Mutating a minibinder against a malectin domain-containing protein

The starting design is a 94-residue minibinder that rests against its target mainly through its beta strands. The target is a malectin domain-containing protein from the PVC group, possibly a single domain of it. All structures here are generated by a model, and all effects on binding are predicted from them rather than measured.

Target sequence: MRSYKIPTGLSAHTQPPGTGIAIISTGAKESSISFARNLVISGTNSEKAIASLPMDNALLKSHFPDHSGFVHVIPLKQGVYDISLVILNDYYVAKNPYPLPIFEIKAGETVYLGEVFLSSGKADSIYEINNQADRDLALVEAANPDLNKSDVTIRVIKP

Starting binder sequence: MEFEVELDGKKLKIELEGAEQKSESGEEIIEALAYVESDDGEEHDLIVRKRGDRVYVADLDKVKIFWLTPDSPKTEEERFIYNLAEIIVEAVKR

Near the target's N-terminus, binder Glu15 and Glu17 form salt bridges with Arg2, while binder Tyr35 leans on the same arginine. Binder Glu31 and Leu33 meet the target loop around Leu59. Binder Leu60 and Val63 cover target Val40, Val86 and Leu88, and binder Arg49, Ile65 and Trp67 line the target stretch from Asp90 to Val93. Each step mutates the binder and is compared with the parent, the best design so far.

Step 1. What does I65L, in strand 6, do?

Prediction: The modelled interaction is about unchanged. Leucine lies against target Tyr92 and Val93 just as isoleucine does, so this spot seems to accept either hydrophobic isomer. New packing of binder Glu17 on target Tyr4 and binder Ala58 on target Leu88 brings no clear benefit, and the parent stays.

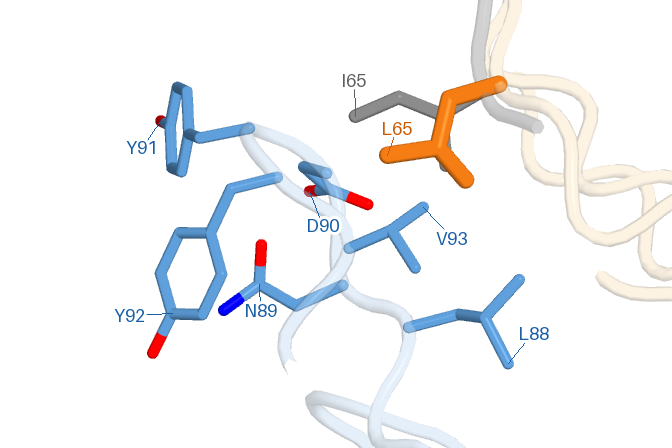
I65L beside target Tyr92 and Val93, with the old side chain gray, the new one orange and target residues blue. These views use one predicted model apiece and draw its polar contacts as dashes; some don't hold up in repeat predictions, and the text doesn't count them.

Step 2. How does E20Q, which removes a charge from strand 2, fare?

Prediction: It scores about level with the parent and is not kept. Binder Glu20 only grazes target Leu59, whereas glutamine settles against it. This extra contact apparently counts for little.

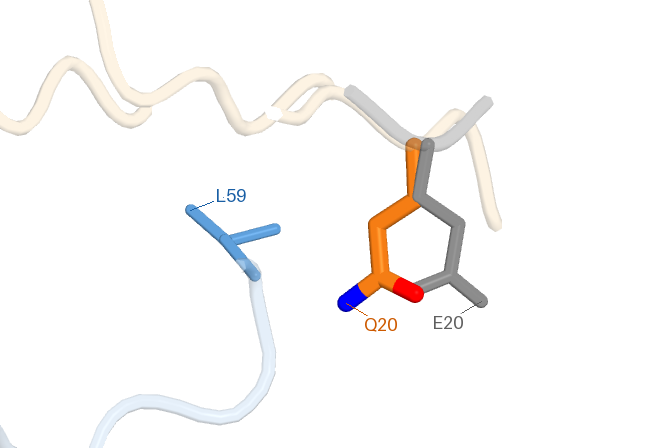
E20Q next to target Leu59.

Step 3. What happens with R49Y, in strand 4?

Prediction: The modelled interaction gets weaker. Binder Arg49 lies against target Asp90 and forms a salt bridge with it, which a neutral tyrosine cannot do. That loss is a plausible cause, though the variant cannot be placed reliably on the target, so its contacts are unknown.

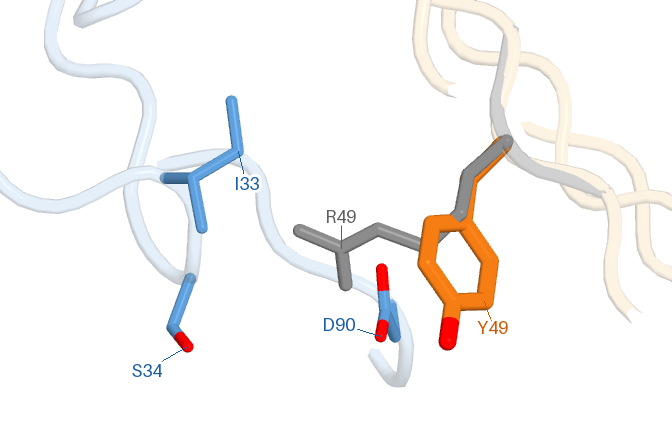
R49Y overlaid on the parent's pose, near target Ile33, Ser34 and Asp90.

Step 4. What about a small polar residue at the same position, R49N?

Prediction: This too is predicted to diminish binding, and its placement is uncertain. Asparagine can form hydrogen bonds but lacks arginine's reach and charge. Two quite different neutral replacements thus suggest that target Asp90 prefers a long, positive partner.

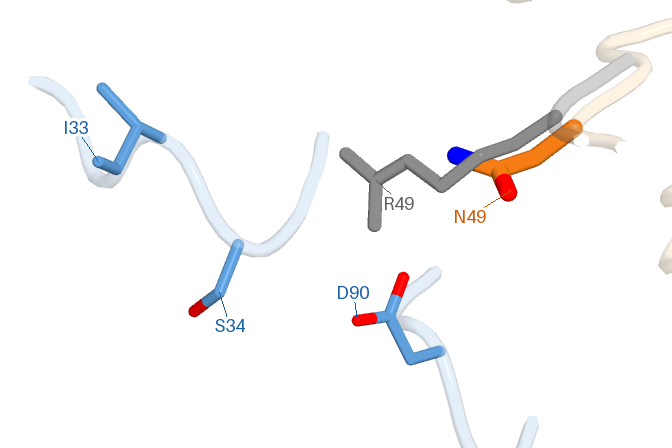
R49N with target Ile33, Ser34 and Asp90.

Step 5. What is the effect of E17S, in strand 2?

Prediction: The predicted effect is negative. Binder Glu17 packs against target Arg2, pairs with its charge and hydrogen-bonds to target Tyr4. The variant has no dependable pose, but serine may simply be too short to reach these residues. This step cannot separate the loss of size from the loss of charge.

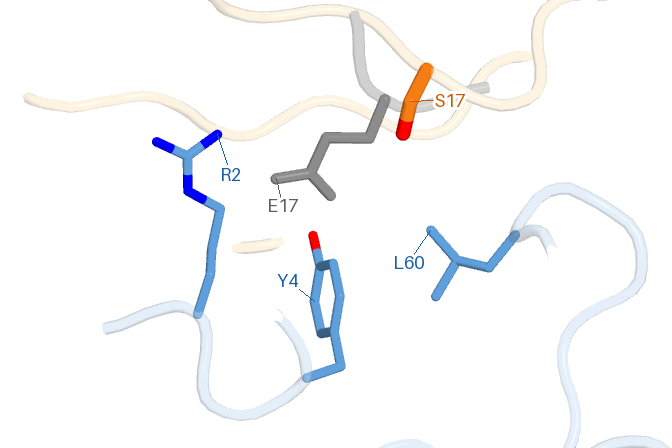
E17S overlaid on the parent's pose, with target Arg2, Tyr4 and Leu60.

Step 6. How does K64Y, in strand 6, compare with the parent?

Prediction: It scores below the parent. Binder Lys64 hardly reaches target Val93, and the model finds no convincing arrangement for the tyrosine variant. The contacts do not explain this result.

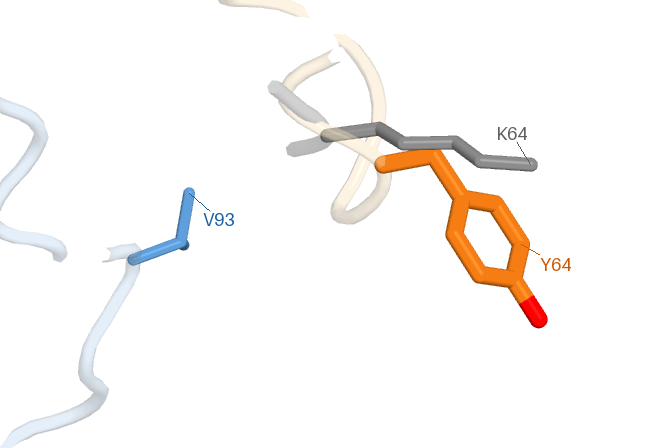
K64Y on the parent's pose, beside target Val93.

Step 7. What do E31L, A32K and I65V do together?

Prediction: The trio is predicted to diminish binding. In the parent, Glu31 in strand 3 touches target Ile33 and Leu59, neighboring binder Ala32 just brushes that leucine, and Ile65 rests on target Tyr92 and Val93. Valine might fill its place less fully, or lysine might crowd its surroundings. Without a reliable pose, and with three changes at once, the cause stays open.

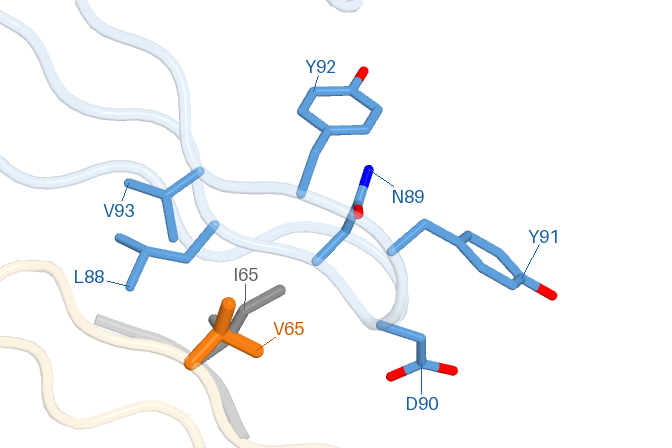
I65V on the parent's pose, with target Leu88 through Val93.

Step 8. What does E31L do alone?

Prediction: The predicted effect is roughly neutral, so the parent remains. Binder Leu31 keeps the contact with target Ile33 but gives up target Leu59. The decline in step 7 therefore probably involves A32K, I65V or the combination of changes.

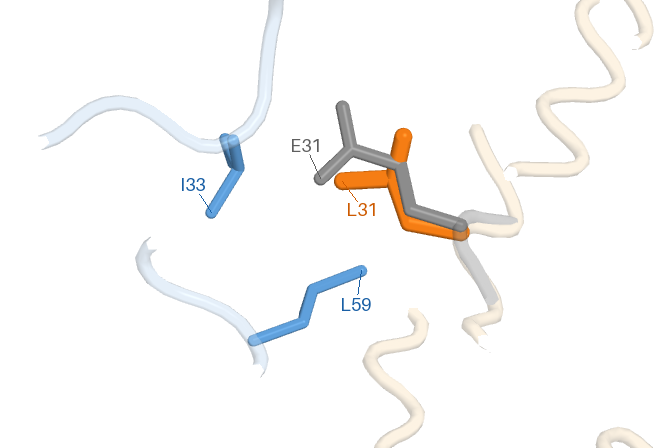
E31L with target Ile33 and Leu59.

Step 9. What follows from combining E15P, L33M and E43A?

Prediction: The modelled interaction gets weaker, with no trustworthy picture of the new contacts. In the parent, Glu15 forms salt bridges with target Arg2 and Lys5, Leu33 meets target Leu59 and Leu60, and Glu43 in strand 4 hydrogen-bonds to the backbone of target Met1. Two acidic groups facing the target's N-terminus disappear, and proline, lacking a backbone NH, may disturb strand 2. Any of the changes could contribute.

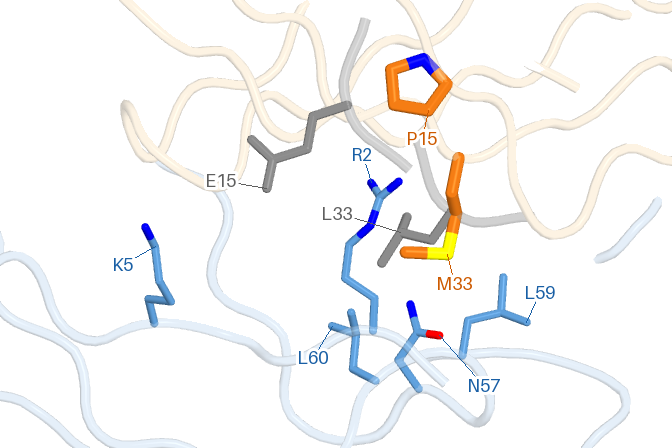
L33M and E15P with target Arg2, Lys5, Leu59 and Leu60.

Step 10. How does the set Y35N, A58E and Y82F fare?

Prediction: It scores below the parent. Binder Tyr35 in strand 3 leans on target Arg2, Ala58 in strand 5 skims target Leu88, and Tyr82 in the binder's helix has no lasting target contact. How the variant sits is unclear. Removing the ring beside the arginine, or placing a charge by a hydrophobic leucine, could each be costly.

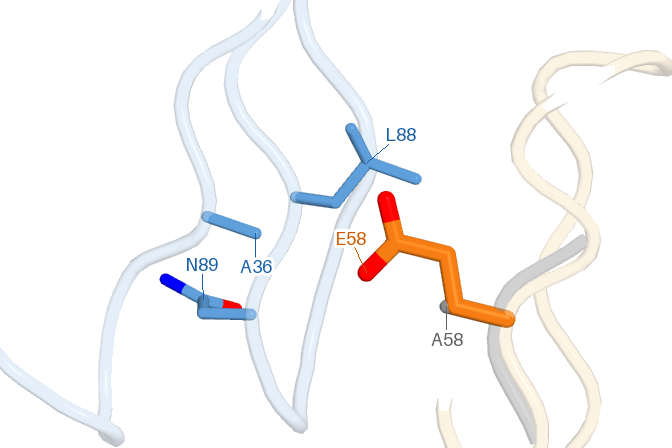
A58E overlaid on the parent's pose, near target Ala36, Leu88 and Asn89.

Step 11. What does the isomer swap L33I, in strand 3, do?

Prediction: Its predicted effect is negative. Binder Leu33 contacts target Leu59 and Leu60, while the isoleucine variant cannot be positioned with confidence. Isoleucine is similarly hydrophobic but branches closer to the backbone, which suggests that shape matters here.

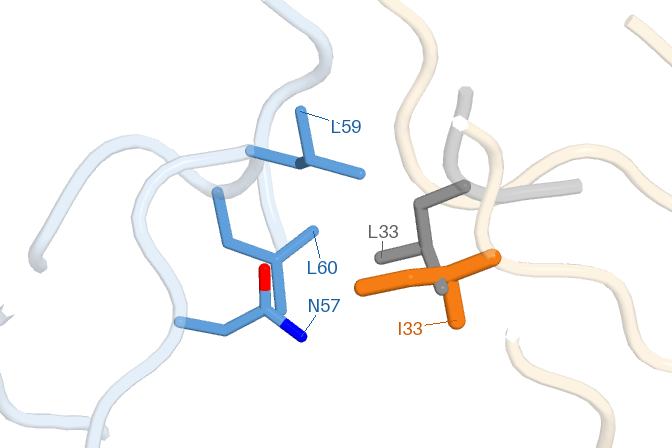
L33I with target Asn57, Leu59 and Leu60.

Step 12. What happens with D61M, in a binder loop?

Prediction: The modelled interaction gets stronger, and this variant becomes the parent. Aspartate makes only glancing contact with target Ala49 and Ser52, whereas methionine packs against both. A flexible, uncharged side chain probably covers these small residues without the cost of stripping water from a carboxylate.

Other contacts shift too. Binder Tyr35 gains packing and a backbone hydrogen bond at target Met1, and binder Glu17 trades its hydrogen bond to target Tyr4 for packing. The backbone of binder Leu60 loses its hydrogen bond to target Ser52, and binder Val63 leaves target Val86.

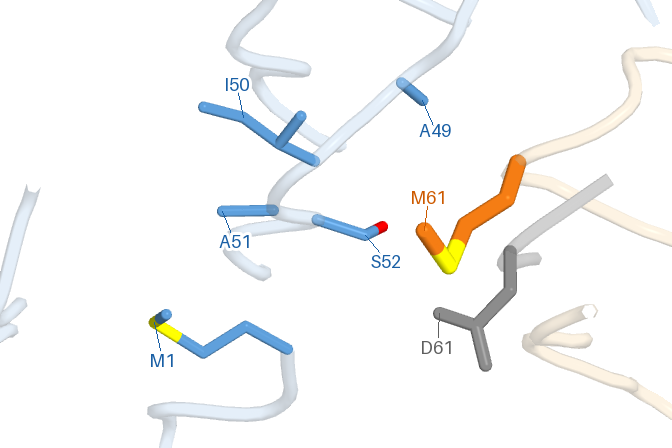
D61M with target Met1 and Ala49 through Ser52.

Step 13. What is the combined effect of R49H, V63L and I65S?

Prediction: Together they are predicted to diminish binding. Binder His49 loses the salt bridge to target Asp90 and finds no stable substitute. In strand 6, position 63 moves from target Val93 and Ala94 to Val86 and Lys95, and Ser65 only brushes target Tyr92 and Val93, where isoleucine packs on the tyrosine. The missing charge pair fits steps 3 and 4, but thinner packing may matter as well.

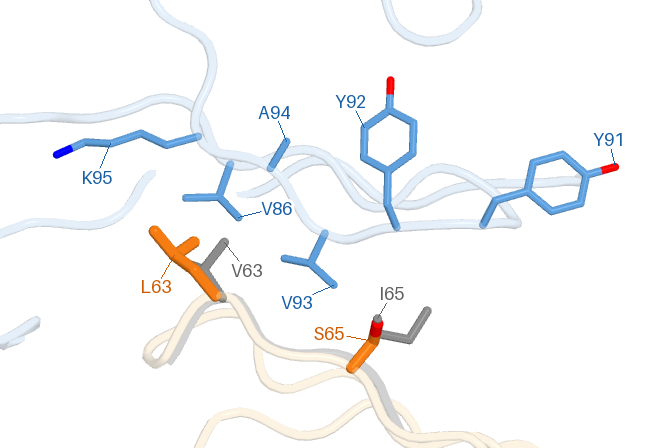
V63L and I65S with target Val86 and Tyr91 through Lys95.

Step 14. How do A58L, V63F and W67R compare with the parent?

Prediction: The variant scores below it. Binder Leu58 adds target Asn89 to an existing contact with Leu88. Binder Phe63 exchanges target Val93 and Ala94 for Val40, Ala49 and Val86. In strand 6, Arg67 presses on target Tyr91, where tryptophan only skims Asp90 and Tyr91. Meanwhile binder Asp45 loses its hydrogen bonds to target Asn38 and Ser52, along with its packing on the serine. The added bulk at 58 and 63 may win contacts at the expense of these polar ones.

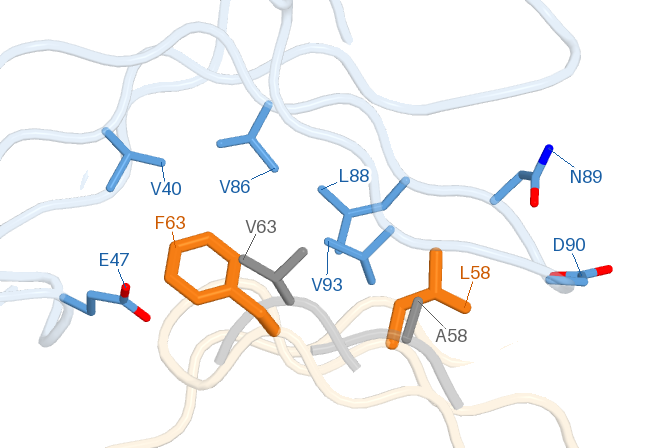
V63F and A58L with target Val40, Val86, Leu88, Asn89 and Val93.

Step 15. What do E15Q, E17R and Y35F do?

Prediction: The modelled interaction gets weaker. Binder position 15 loses its faint contact with target Arg2 and Lys5. Arg17 gives up the salt bridge to target Arg2 and the packing on Arg2 and Tyr4, merely grazing target Arg2, Ser52 and Leu60. Binder Phe35, lacking the hydroxyl, neither bonds to the backbone of target Met1 nor packs there, and binder Glu43 loses its bond to that backbone too. The target's N-terminus is largely released, perhaps through both charge repulsion and the missing hydroxyl.

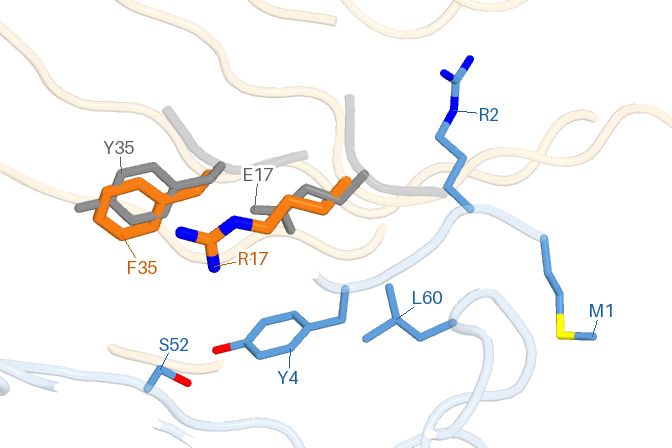
E17R and Y35F with target Met1, Arg2, Tyr4, Ser52 and Leu60.

Step 16. What does a polar residue at position 33, L33N, do?

Prediction: It is predicted to boost binding and is carried forward with D61M. Leucine's packing on target Leu60 gives way to a hydrogen bond from binder Asn33 to target Asn57, and binder Val63 regains target Val86. Set beside L33I, this suggests that a compact amide with a polar partner suits the site better than either hydrophobic isomer.

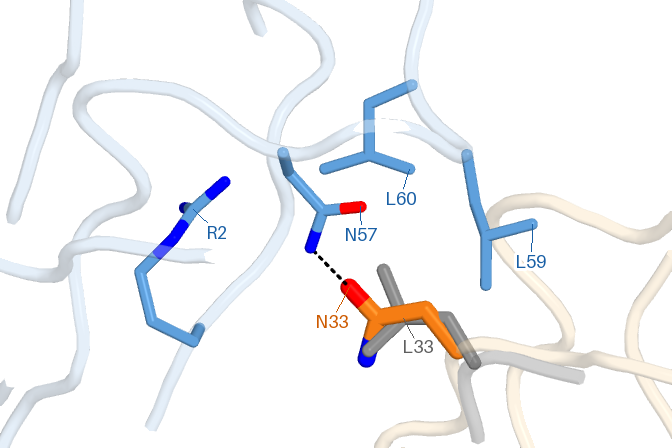
L33N with target Arg2, Asn57, Leu59 and Leu60.

Step 17. What does a polar residue in the binder loop, L60Q, do?

Prediction: The predicted effect is strongly negative. Binder Leu60 sits against target Leu88, and the glutamine variant yields no reliable pose. The likely reason is that an amide is a poor partner for this hydrophobic surface, in contrast to the asparagine pairing in step 16.

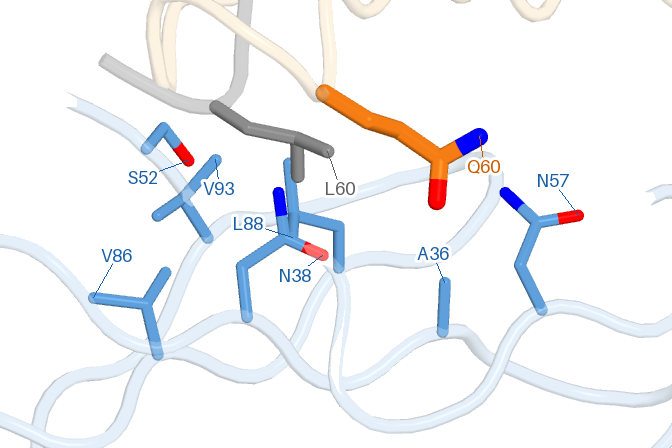
L60Q with target Asn38, Val86, Leu88 and Val93.

Step 18. What comes of E15D, E17L and L60I together?

Prediction: The variant scores above the parent, and all three mutations are kept. Binder Asp15 packs against target Arg2 and forms a salt bridge, where the parent's Glu15 scarcely reaches it. Binder Leu17 touches both target Arg2 and Tyr4, while the parent's Glu17 packs only on the tyrosine. Binder Ile60 keeps target Leu88 and adds Asn38 and Val86. These gains appear to outweigh the lost packing of binder Glu31, Ala58 and Val63 on target Phe35, Leu88 and Val86, respectively, though no single mutation can be credited.

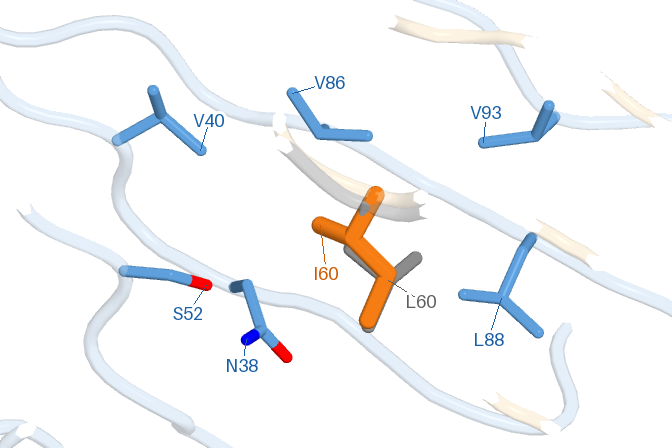
L60I with target Asn38, Val40, Val86 and Leu88.

The best design overall comes from step 18 and carries E15D, E17L, L33N, L60I and D61M. Its modelled interaction is far stronger than the starting design's, and its interface is predicted with confidence.

Final binder sequence: MEFEVELDGKKLKIDLLGAEQKSESGEEIIEANAYVESDDGEEHDLIVRKRGDRVYVADIMKVKIFWLTPDSPKTEEERFIYNLAEIIVEAVKR

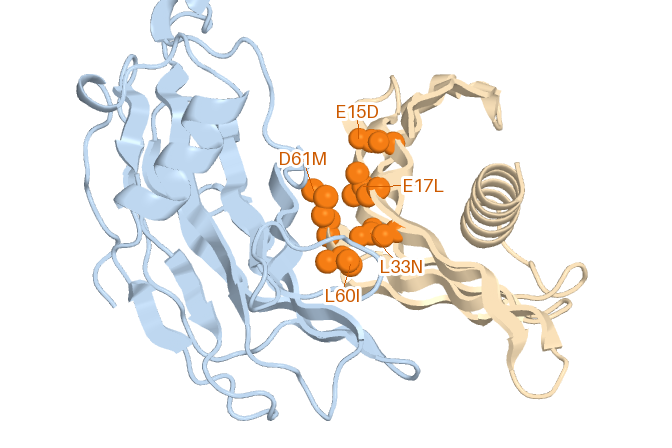
The whole final complex, with the target pale blue, the binder pale orange and side chains that differ from the start as orange spheres.

At the target's N-terminus, the predictions favor acidic groups combined with packing. Binder Glu2 and Asp15 pair with target Arg2, Leu17 covers target Arg2 and Tyr4 without needing a charge, and binder Tyr35 and Glu43 hydrogen-bond to the backbone of target Met1. Over the target's strands they favor hydrophobic loop residues: binder Ile60 on target Val86 and Leu88, and binder Met61 along target Ala49 to Ser52. Binder Val63, Ile65 and Trp67 extend this nonpolar cover across target Tyr91 to Ala94. Polar side chains are favored where they have specific partners: binder Arg49 with target Asp90, binder Asn33 with target Asn57, and binder Asp45 with target Asn38 and Ser52.

The predictions argue most strongly against glutamine at binder position 60, and also against neutral replacements at 49, serine at 17, isoleucine at 33 and tyrosine at 64. With less certainty, because these changes appear only in combinations, they disfavor proline at 15, a positive charge at 17, losing the tyrosine at 35, bulkier residues at 58 and 63, and smaller ones at 65.